The starting design is an antibody Fv that sits against the strands and neighbouring loops of its target, a large polyvalent protein associated domain-containing protein (possibly just one domain of it).

Target sequence: MITNADLTIFNKRRIEKATGRPVYFRTWIKGVSFYTDQKVRVTEDAGVISKDIYKVRIPEDADTEGKPYVDAEKYKSMTDEEAAGCWTIDNDDLFGKGLLPEFEKEADFLRRQYTGKVVSFSDNQRGGLPHFRIGGV

Starting design: VH: QVQLQQSGPRLVRPSQTLSLTCAISGDSITSYLDGWSWIRQSPSRGLEWLGRTYKKSTWKNDYAVSVKSRITVNPDTSRNQFTLQLNSVTPEDTALYYCARERRQSGNLDIWGQGTLVTVSS VL: QSALTQPASVSGSPGQSITISCTGTSSNIGKGMGLSWYQQHPDKAPKVLLYEVIFRASGVSSRFSGSKSGNTASLTISGLQAEDQADYHCSSRTSDNLIVFGGGTKLTVL

Computed backbone of the complex, before any changes:
Amino acid sequence: MITNADLTIFNKRRIEKATGRPVYFRTWIKGVSFYTDQKVRVTEDAGVISKDIYKVRIPEDADTEGKPYVDAEKYKSMTDEEAAGCWTIDNDDLFGKGLLPEFEKEADFLRRQYTGKVVSFSDNQRGGLPHFRIGGV
Amino acid sequence: QVQLQQSGPRLVRPSQTLSLTCAISGDSITSYLDGWSWIRQSPSRGLEWLGRTYKKSTWKNDYAVSVKSRITVNPDTSRNQFTLQLNSVTPEDTALYYCARERRQSGNLDIWGQGTLVTVSS
Amino acid sequence: QSALTQPASVSGSPGQSITISCTGTSSNIGKGMGLSWYQQHPDKAPKVLLYEVIFRASGVSSRFSGSKSGNTASLTISGLQAEDQADYHCSSRTSDNLIVFGGGTKLTVL
Repeated sequence: MITNADLTIFNKRRIEKATGRPVYFRTWIKGVSFYTDQKVRVTEDAGVISKDIYKVRIPEDADTEGKPYVDAEKYKSMTDEEAAGCWTIDNDDLFGKGLLPEFEKEADFLRRQYTGKVVSFSDNQRGGLPHFRIGGV
Repeated sequence: QVQLQQSGPRLVRPSQTLSLTCAISGDSITSYLDGWSWIRQSPSRGLEWLGRTYKKSTWKNDYAVSVKSRITVNPDTSRNQFTLQLNSVTPEDTALYYCARERRQSGNLDIWGQGTLVTVSS
Repeated sequence: QSALTQPASVSGSPGQSITISCTGTSSNIGKGMGLSWYQQHPDKAPKVLLYEVIFRASGVSSRFSGSKSGNTASLTISGLQAEDQADYHCSSRTSDNLIVFGGGTKLTVL
């Protein structure tokens, strides 16, 4: 598989009650295929807005900091200590091109170029292709 | 915005316990992503990390080897603050003491208190 | 002695680039865990400049950059300015998850 970038994924654990802050666990994934697919959108004012859609393919053998992939349902059932040693893909997780730092607020992260929220994915749990796929906006 | 405000006595006699408090605003001491550290600074030793407290399933502490036998860092969740206690002080414990927020994933100390100069002398 | 070794002082002229080194061991700097740089002006608390080797803290100029090779971390300041005159501290986590600091470097802008 030809790769052109690195990826950072932030797996959402919960919203802390005391602060209202989302808790995300970060994984750096080296060696992915990261594409931007420009989509034209018409606003109600008859304007045209271009909005990027990100498509990411992750090889099964990508460097994930030694963390195994687990499916999203299993990940949610794990303790924080267990989940810190794993990664997953699920809707509403955040991602971005490159090796990226943690953030205080989602809005600050999503202002970065080439960052998005997972809106679709497929993993090896259903068979088929030898890689993971993420679609995001 | 997150702020750390220090308080405590500035003069401590040898053999007594140095005790400082750090009050947290804009964040919770129980935040999973954060730890709460004490650091001191002196001309002879520079910056010296002393220890931390942080919440996982239970409260955890880590202490620097040099002070491990004498230090306690305690959270107070009801007041959203944490304390430093350093027992059996000597004049070598004279230093400028800081509290700081430690980011768990990044490993940096990103918010610091204003500092408290503590003098240990007779 | 400090766990991490920094030069005691460095100097440079306005507009030049300077580099401050921080040398540790394979168990701290070599792993790069928590590798950070702090700027400290006189009578002020340290302020984080860089963390995780390369990332700049919010509001920090792109003139500041970081790198690591083996057991040596480097902070580079390009386009040196008078306000860069300060003490600079490196830090790292040990394999036991403790924090250690360098001895600090005084930067003088001539």

Residues are numbered sequentially along each chain, not by an antibody scheme. Binder residues carry VH or VL, and all others belong to the target. Every structure and change in binding here is a computed prediction, unconfirmed by experiment.

In CDR-H1, VH Asp27 and VH Asp34 form salt bridges with Arg21, while VH Tyr32 and VH Leu33 lie against Phe25 and Val23, respectively. CDR-H3 faces the acidic Glu102 and Glu104 and reaches the backbone of Tyr24 and Arg26. The VL chain covers Trp28 and the loop from Leu99 to Pro101, with VL Glu52 pairing with Arg26. This design is the first baseline, and any mutant that improves on the baseline replaces it.

Problem: What does the framework mutation VL Y51F do?

Solution: Its predicted effect is positive, and it joins the baseline. Both rings rest on Pro101, so the contacts alone do not explain the gain. Possibly the tyrosine hydroxyl is costly to bury beside the nonpolar proline.

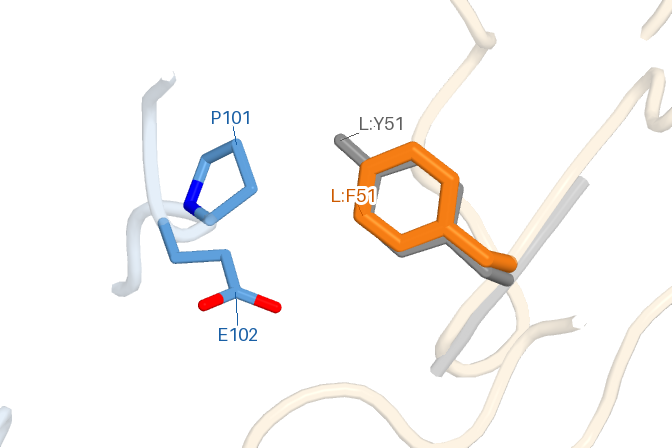
VL Y51F is shown near Pro101 and Glu102, with the old side chain gray, the new one orange and target residues blue. Dashes in these pictures mark polar contacts in a single prediction; some don't hold up in repeat predictions, and the text doesn't count them.

Problem: How does VH S57N+R103Y, spanning CDR-H2 and CDR-H3, fare?

Solution: The predicted effect is strongly negative, and the baseline stays. VH Ser57 hydrogen-bonds to Glu81, and VH Arg103, although near the like-charged Arg21, forms salt bridges with Glu102 and Glu104. The mutant cannot be placed reliably on the target. Losing the positive charge is a plausible cause, but the two mutations cannot be separated.

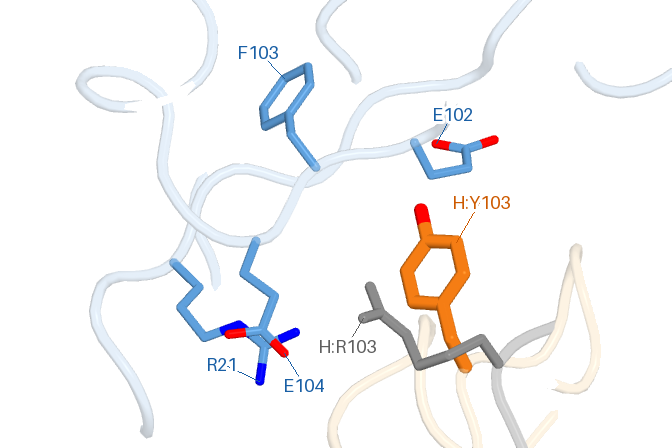
VH R103Y is shown with Arg21, Glu102, Phe103 and Glu104.

Problem: What happens when two CDR-H1 neighbours grow, in VH S31Y+Y32W?

Solution: The pair has a large positive predicted effect and is carried forward. VH Ser31 offers a hydrogen bond to Glu16, whereas VH Tyr31 lies across Glu16, Arg21 and Val23 and bonds to the Pro22 backbone. VH Trp32 keeps its predecessor's packing against Phe25 and Asp80 and adds Glu81, though a backbone hydrogen bond with Glu16 goes.

Elsewhere, VH Leu33 reaches Phe25, VH Lys56 meets Glu81, and VH Gln105 bonds to Glu102. Broader aromatic coverage probably helps, with the credit belonging to the pair.

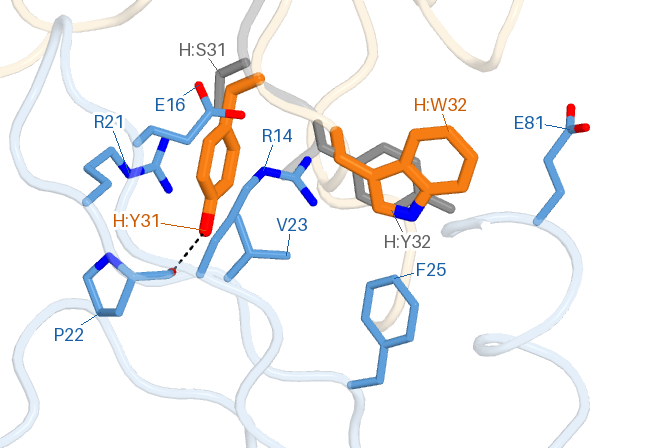
VH S31Y+Y32W is shown among Glu16, Arg21, Pro22, Val23, Phe25 and Glu81.

Problem: What if VH Y31W+VL F51Y enlarges one ring and restores the hydroxyl on another?

Solution: The predicted effect is sharply negative, so neither is kept. In the baseline, VH Tyr31 covers the patch around Arg21 and VL Phe51 touches Pro101, but the mutant has no dependable modelled position for comparison. It undoes the earlier VL gain, and tryptophan may also be too bulky at VH 31.

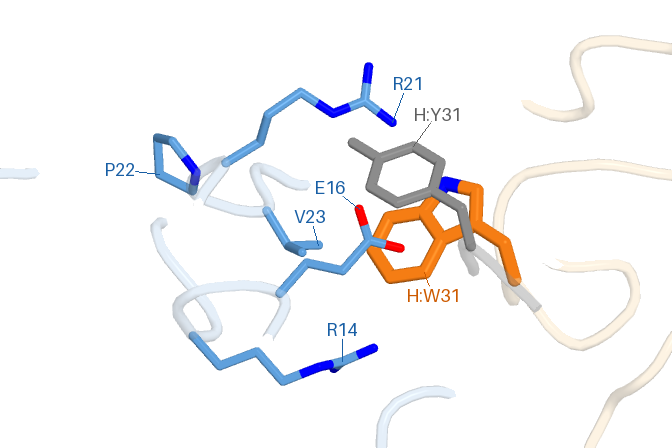
VH Y31W is shown with Arg14, Glu16, Arg21, Pro22 and Val23.

Problem: And if that CDR-H1 side chain shrinks, in VH Y31A?

Solution: Here the predicted effect is negative, and tyrosine stays. Alanine only grazes Glu16 and Arg21, giving up the packing on Val23 and the bond to Pro22. A methyl group seems too small to cover this surface.

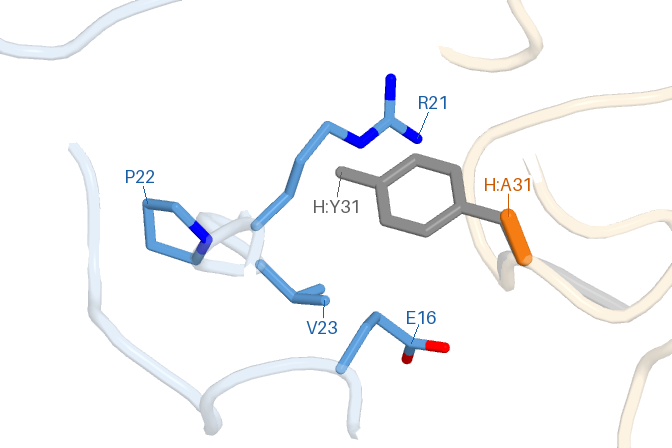
VH Y31A is shown beside Glu16, Arg21, Pro22 and Val23.

Problem: What follows from VH Q105M in CDR-H3?

Solution: A negative predicted effect leaves the baseline unchanged. Glutamine hydrogen-bonds to Glu102 and to the backbone of Tyr24 and Arg26, while methionine merely leans on Arg26 and Glu102. VH Trp32 and VH Lys56 also lose their packing on Glu81. The exposed strand backbone appears to prefer an amide, which can both donate and accept hydrogen bonds.

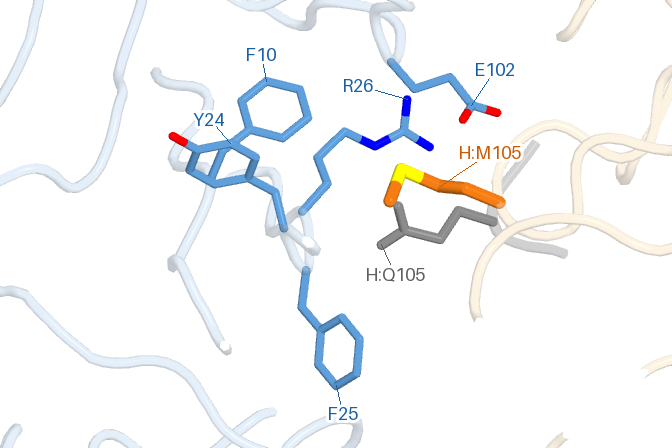
VH Q105M is shown with Tyr24, Phe25, Arg26 and Glu102.

Problem: How does VH K56R, exchanging basic residues in CDR-H2, compare?

Solution: The predicted effect is about neutral, and the mutation is not adopted. Lysine lies against Glu81, on a target helix, whereas arginine only brushes it. The charge is preserved, and that packing seems to matter little.

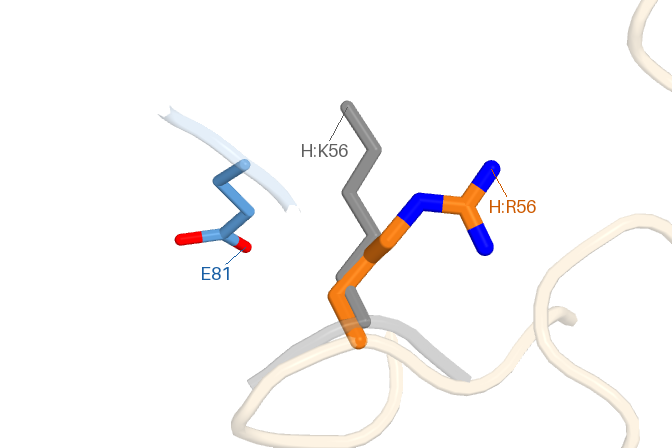
VH K56R is shown next to Glu81.

Problem: What about VH G35L+K56Q, in CDR-H1 and CDR-H2?

Solution: The predicted effect is positive, making this mutant the baseline. Neither glycine nor leucine at VH 35 keeps in steady touch with the target. VH Gln56 rests on Glu81 as lysine does, and VH Trp32 loses its packing there. These contacts leave the gain unexplained. Leucine might steady the loop by replacing a flexible glycine, but neither mutation is tested alone.

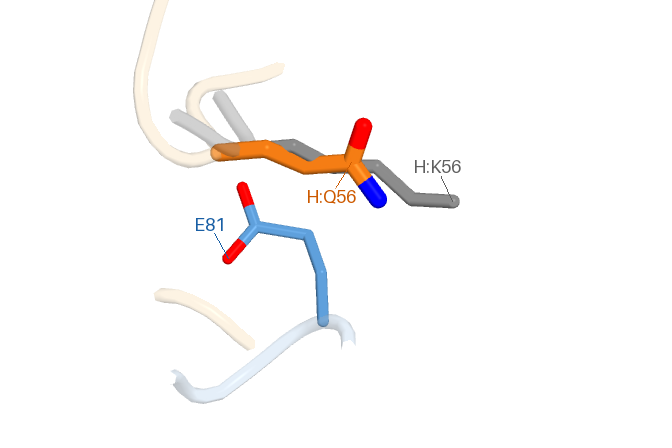
VH K56Q is shown next to Glu81.

Problem: Where does VH S57N+VL F55Y, in CDR-H2 and CDR-L2, lead?

Solution: It has a strongly negative predicted effect and is dropped. VH Asn57 gains a hydrogen bond to Glu81, which serine now hardly reaches. VL Phe55 nestles against Trp28, Leu99, Leu100 and Pro101, while tyrosine keeps only the Pro101 packing and bonds to the Leu99 backbone. New hydrogen bonds may not repay the lost hydrophobic contact, although VH S57N could share the blame.

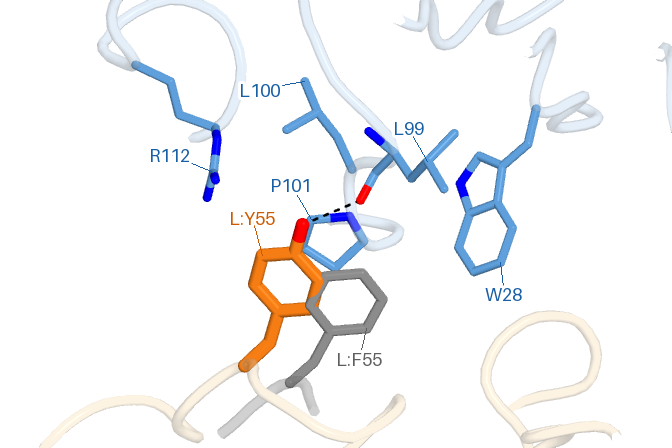
VL F55Y is shown with Trp28, Leu99, Leu100 and Pro101.

Problem: What should we expect of VH Y31T+Q105R?

Solution: The predicted effect is negative and large, so the baseline holds. VH Thr31 hydrogen-bonds to Glu16 but lacks the ring's broad packing. VH Arg105 lies against Glu102 without glutamine's hydrogen bonds, and Glu102 also loses its salt bridge to VH Arg103 and its bond to VH Ser106. Adding a positive charge near an acid may disturb a network that already serves it.

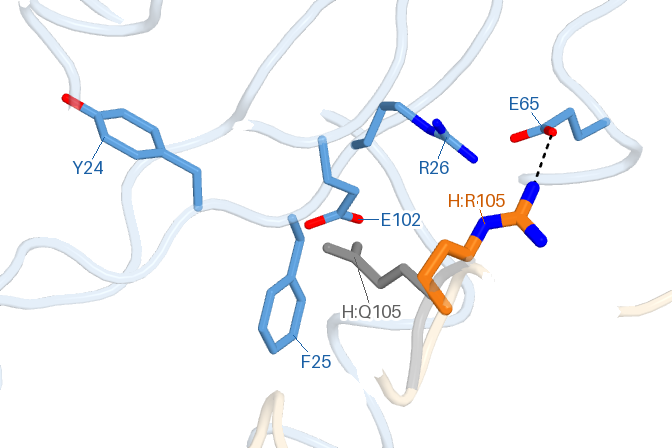
VH Q105R is shown with Tyr24, Phe25, Arg26, Glu65 and Glu102.

Problem: How does VH Y31W+R103V turn out?

Solution: Its predicted effect is heavily negative, and it is set aside. No trustworthy placement emerges, so the new contacts are unknown. Valine cannot reproduce the salt bridges from VH Arg103 to Glu102 and Glu104, and tryptophan may not fit where VH Tyr31 lies. Either or both could be responsible.

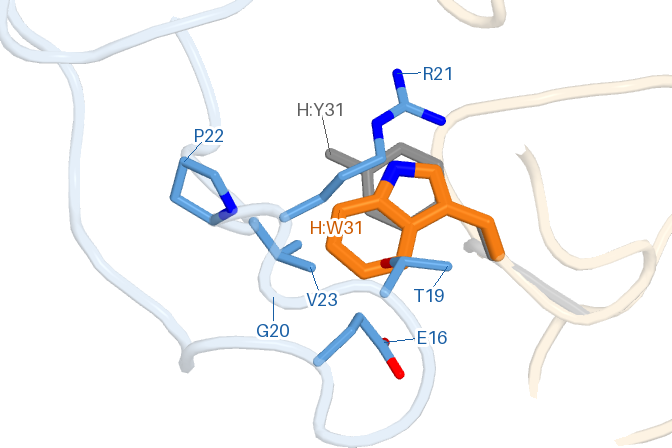
VH Y31W, laid onto the baseline's pose, is shown with Glu16, Thr19, Arg21, Pro22 and Val23.

Problem: What comes of VH L33W in CDR-H1?

Solution: The predicted effect is negative, and leucine remains. Tryptophan keeps leucine's contacts with Val23 and Phe25 and adds Tyr24, both packing against it and bonding to its backbone. However, VH Gln105 loses its backbone bonds to Tyr24 and Arg26, and VH Tyr31 loses Val23. Although VH Trp32 gains packing on Val23 and VH Arg103 on Glu102, the large ring seems to displace more useful contacts than it creates.

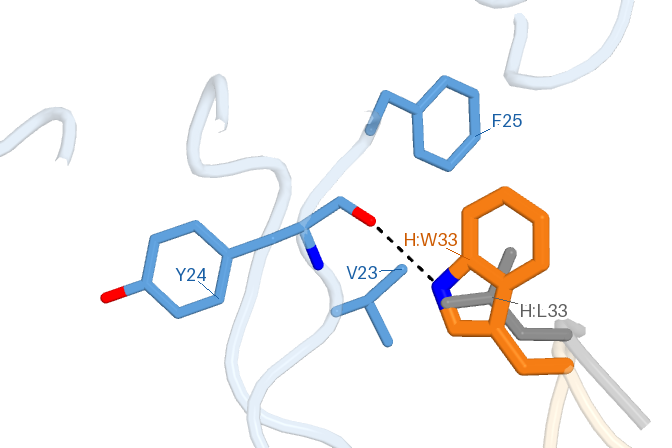
VH L33W is shown against Val23, Tyr24 and Phe25.

Problem: What is the result of VH R103T+VL F55G?

Solution: A large negative predicted effect rules this mutant out, and its position on the target is uncertain. Threonine lacks the charge that pairs with Glu102 and Glu104, and glycine has no side chain to cover the Trp28 patch. Both losses probably matter, in unknown proportions.

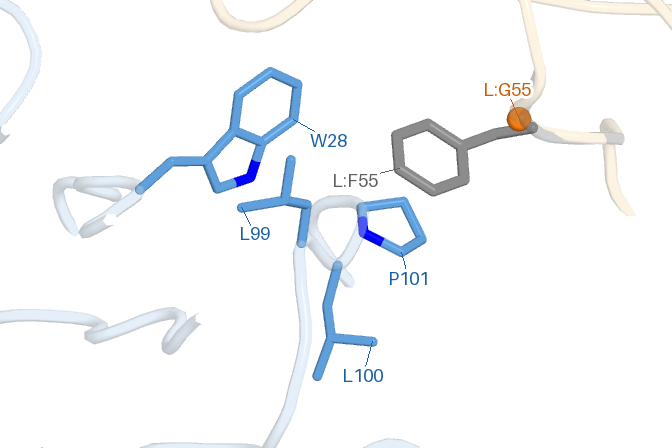
VL F55G, laid onto the baseline's pose, is shown with Trp28, Leu99, Leu100 and Pro101.

Problem: How does the design respond to VH S28V in CDR-H1?

Solution: Predicted binding is essentially unchanged, so serine stays. Valine settles against Thr19, which serine only skims, and VH Trp32 regains Glu81. A little extra contact with this target loop apparently counts for little.

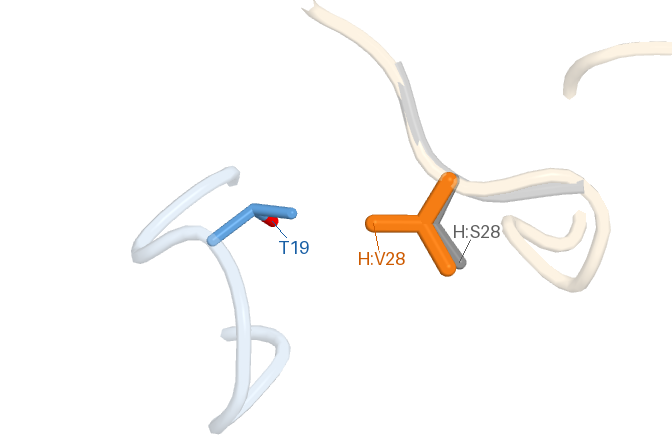
VH S28V is shown beside Thr19.

Problem: What does VH L33M+S106N, in CDR-H1 and CDR-H3, bring?

Solution: The predicted effect is negative, and neither is retained. VH Met33 holds Val23 but loses Phe25, while VH Asn106 bonds to Glu102 just as serine does. VH Tyr31 also loses Val23, and VH Gln105 gives up its Tyr24 bond while gaining packing on Arg26. VH Trp32 gains a backbone bond with Glu16, and VH Gln56 trades packing for a bond to Glu81. A poorer fit along the strand may outweigh these additions.

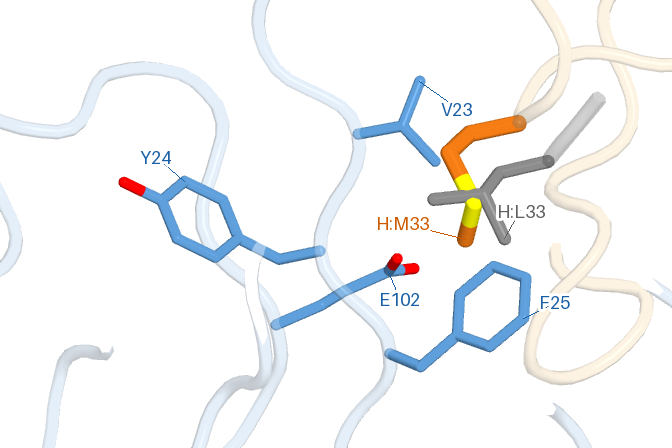
VH L33M is shown with Val23, Tyr24, Phe25 and Glu102.

Problem: What happens when VH Y31F removes the hydroxyl?

Solution: The predicted effect is roughly neutral, and the baseline keeps tyrosine. Phenylalanine covers Glu16, Arg21 and Val23 in the same way but makes no bond to Pro22. Read alongside the alanine mutant, this suggests that the ring does most of the work.

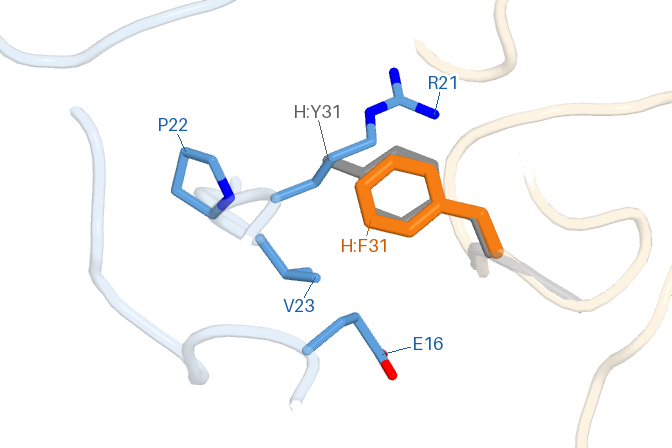
VH Y31F is shown with Glu16, Arg21, Pro22 and Val23.

The best design in the series combines VH S31Y+Y32W+G35L+K56Q with VL Y51F. Its predicted binding ranks far above that of the start, and its interface is modelled with confidence.

Final design: VH: QVQLQQSGPRLVRPSQTLSLTCAISGDSITYWLDLWSWIRQSPSRGLEWLGRTYKQSTWKNDYAVSVKSRITVNPDTSRNQFTLQLNSVTPEDTALYYCARERRQSGNLDIWGQGTLVTVSS VL: QSALTQPASVSGSPGQSITISCTGTSSNIGKGMGLSWYQQHPDKAPKVLLFEVIFRASGVSSRFSGSKSGNTASLTISGLQAEDQADYHCSSRTSDNLIVFGGGTKLTVL

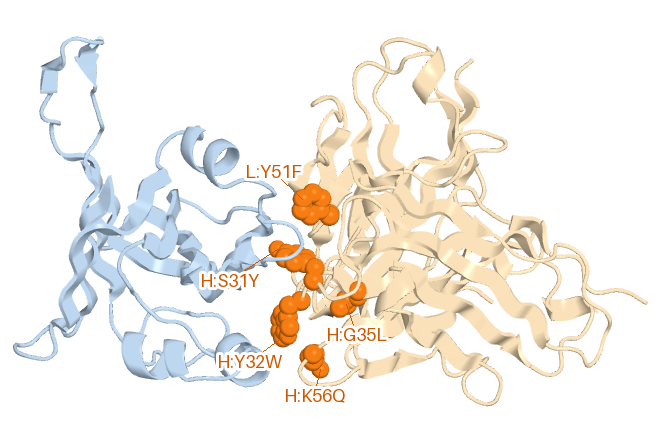
The final complex is shown with the target pale blue, the binder pale orange and side chains that differ from the start as orange spheres.

What, then, does this target want? In CDR-H1, the predictions favor tyrosine or phenylalanine at VH 31 over Glu16, Arg21 and Val23, accompanied by tryptophan at VH 32 and leucine at VH 33 against Phe25. In CDR-H3, they favor glutamine at VH 105 for the strand backbone, and in the framework, phenylalanine at VL 51 against Pro101.

Evidence from paired mutations also supports arginine at VH 103 for Glu102 and Glu104, phenylalanine at VL 55 for the Trp28 patch, and VH Leu35 together with VH Gln56. The acidic partners of Arg21 and Arg26 are present at both start and finish but are never varied.

The predictions discourage small residues at VH 31 and, less certainly, tryptophan there. They also argue against crowding VH 33, replacing the amide at VH 105, or removing the charge at VH 103. An added contact is best judged together with what its neighbours lose.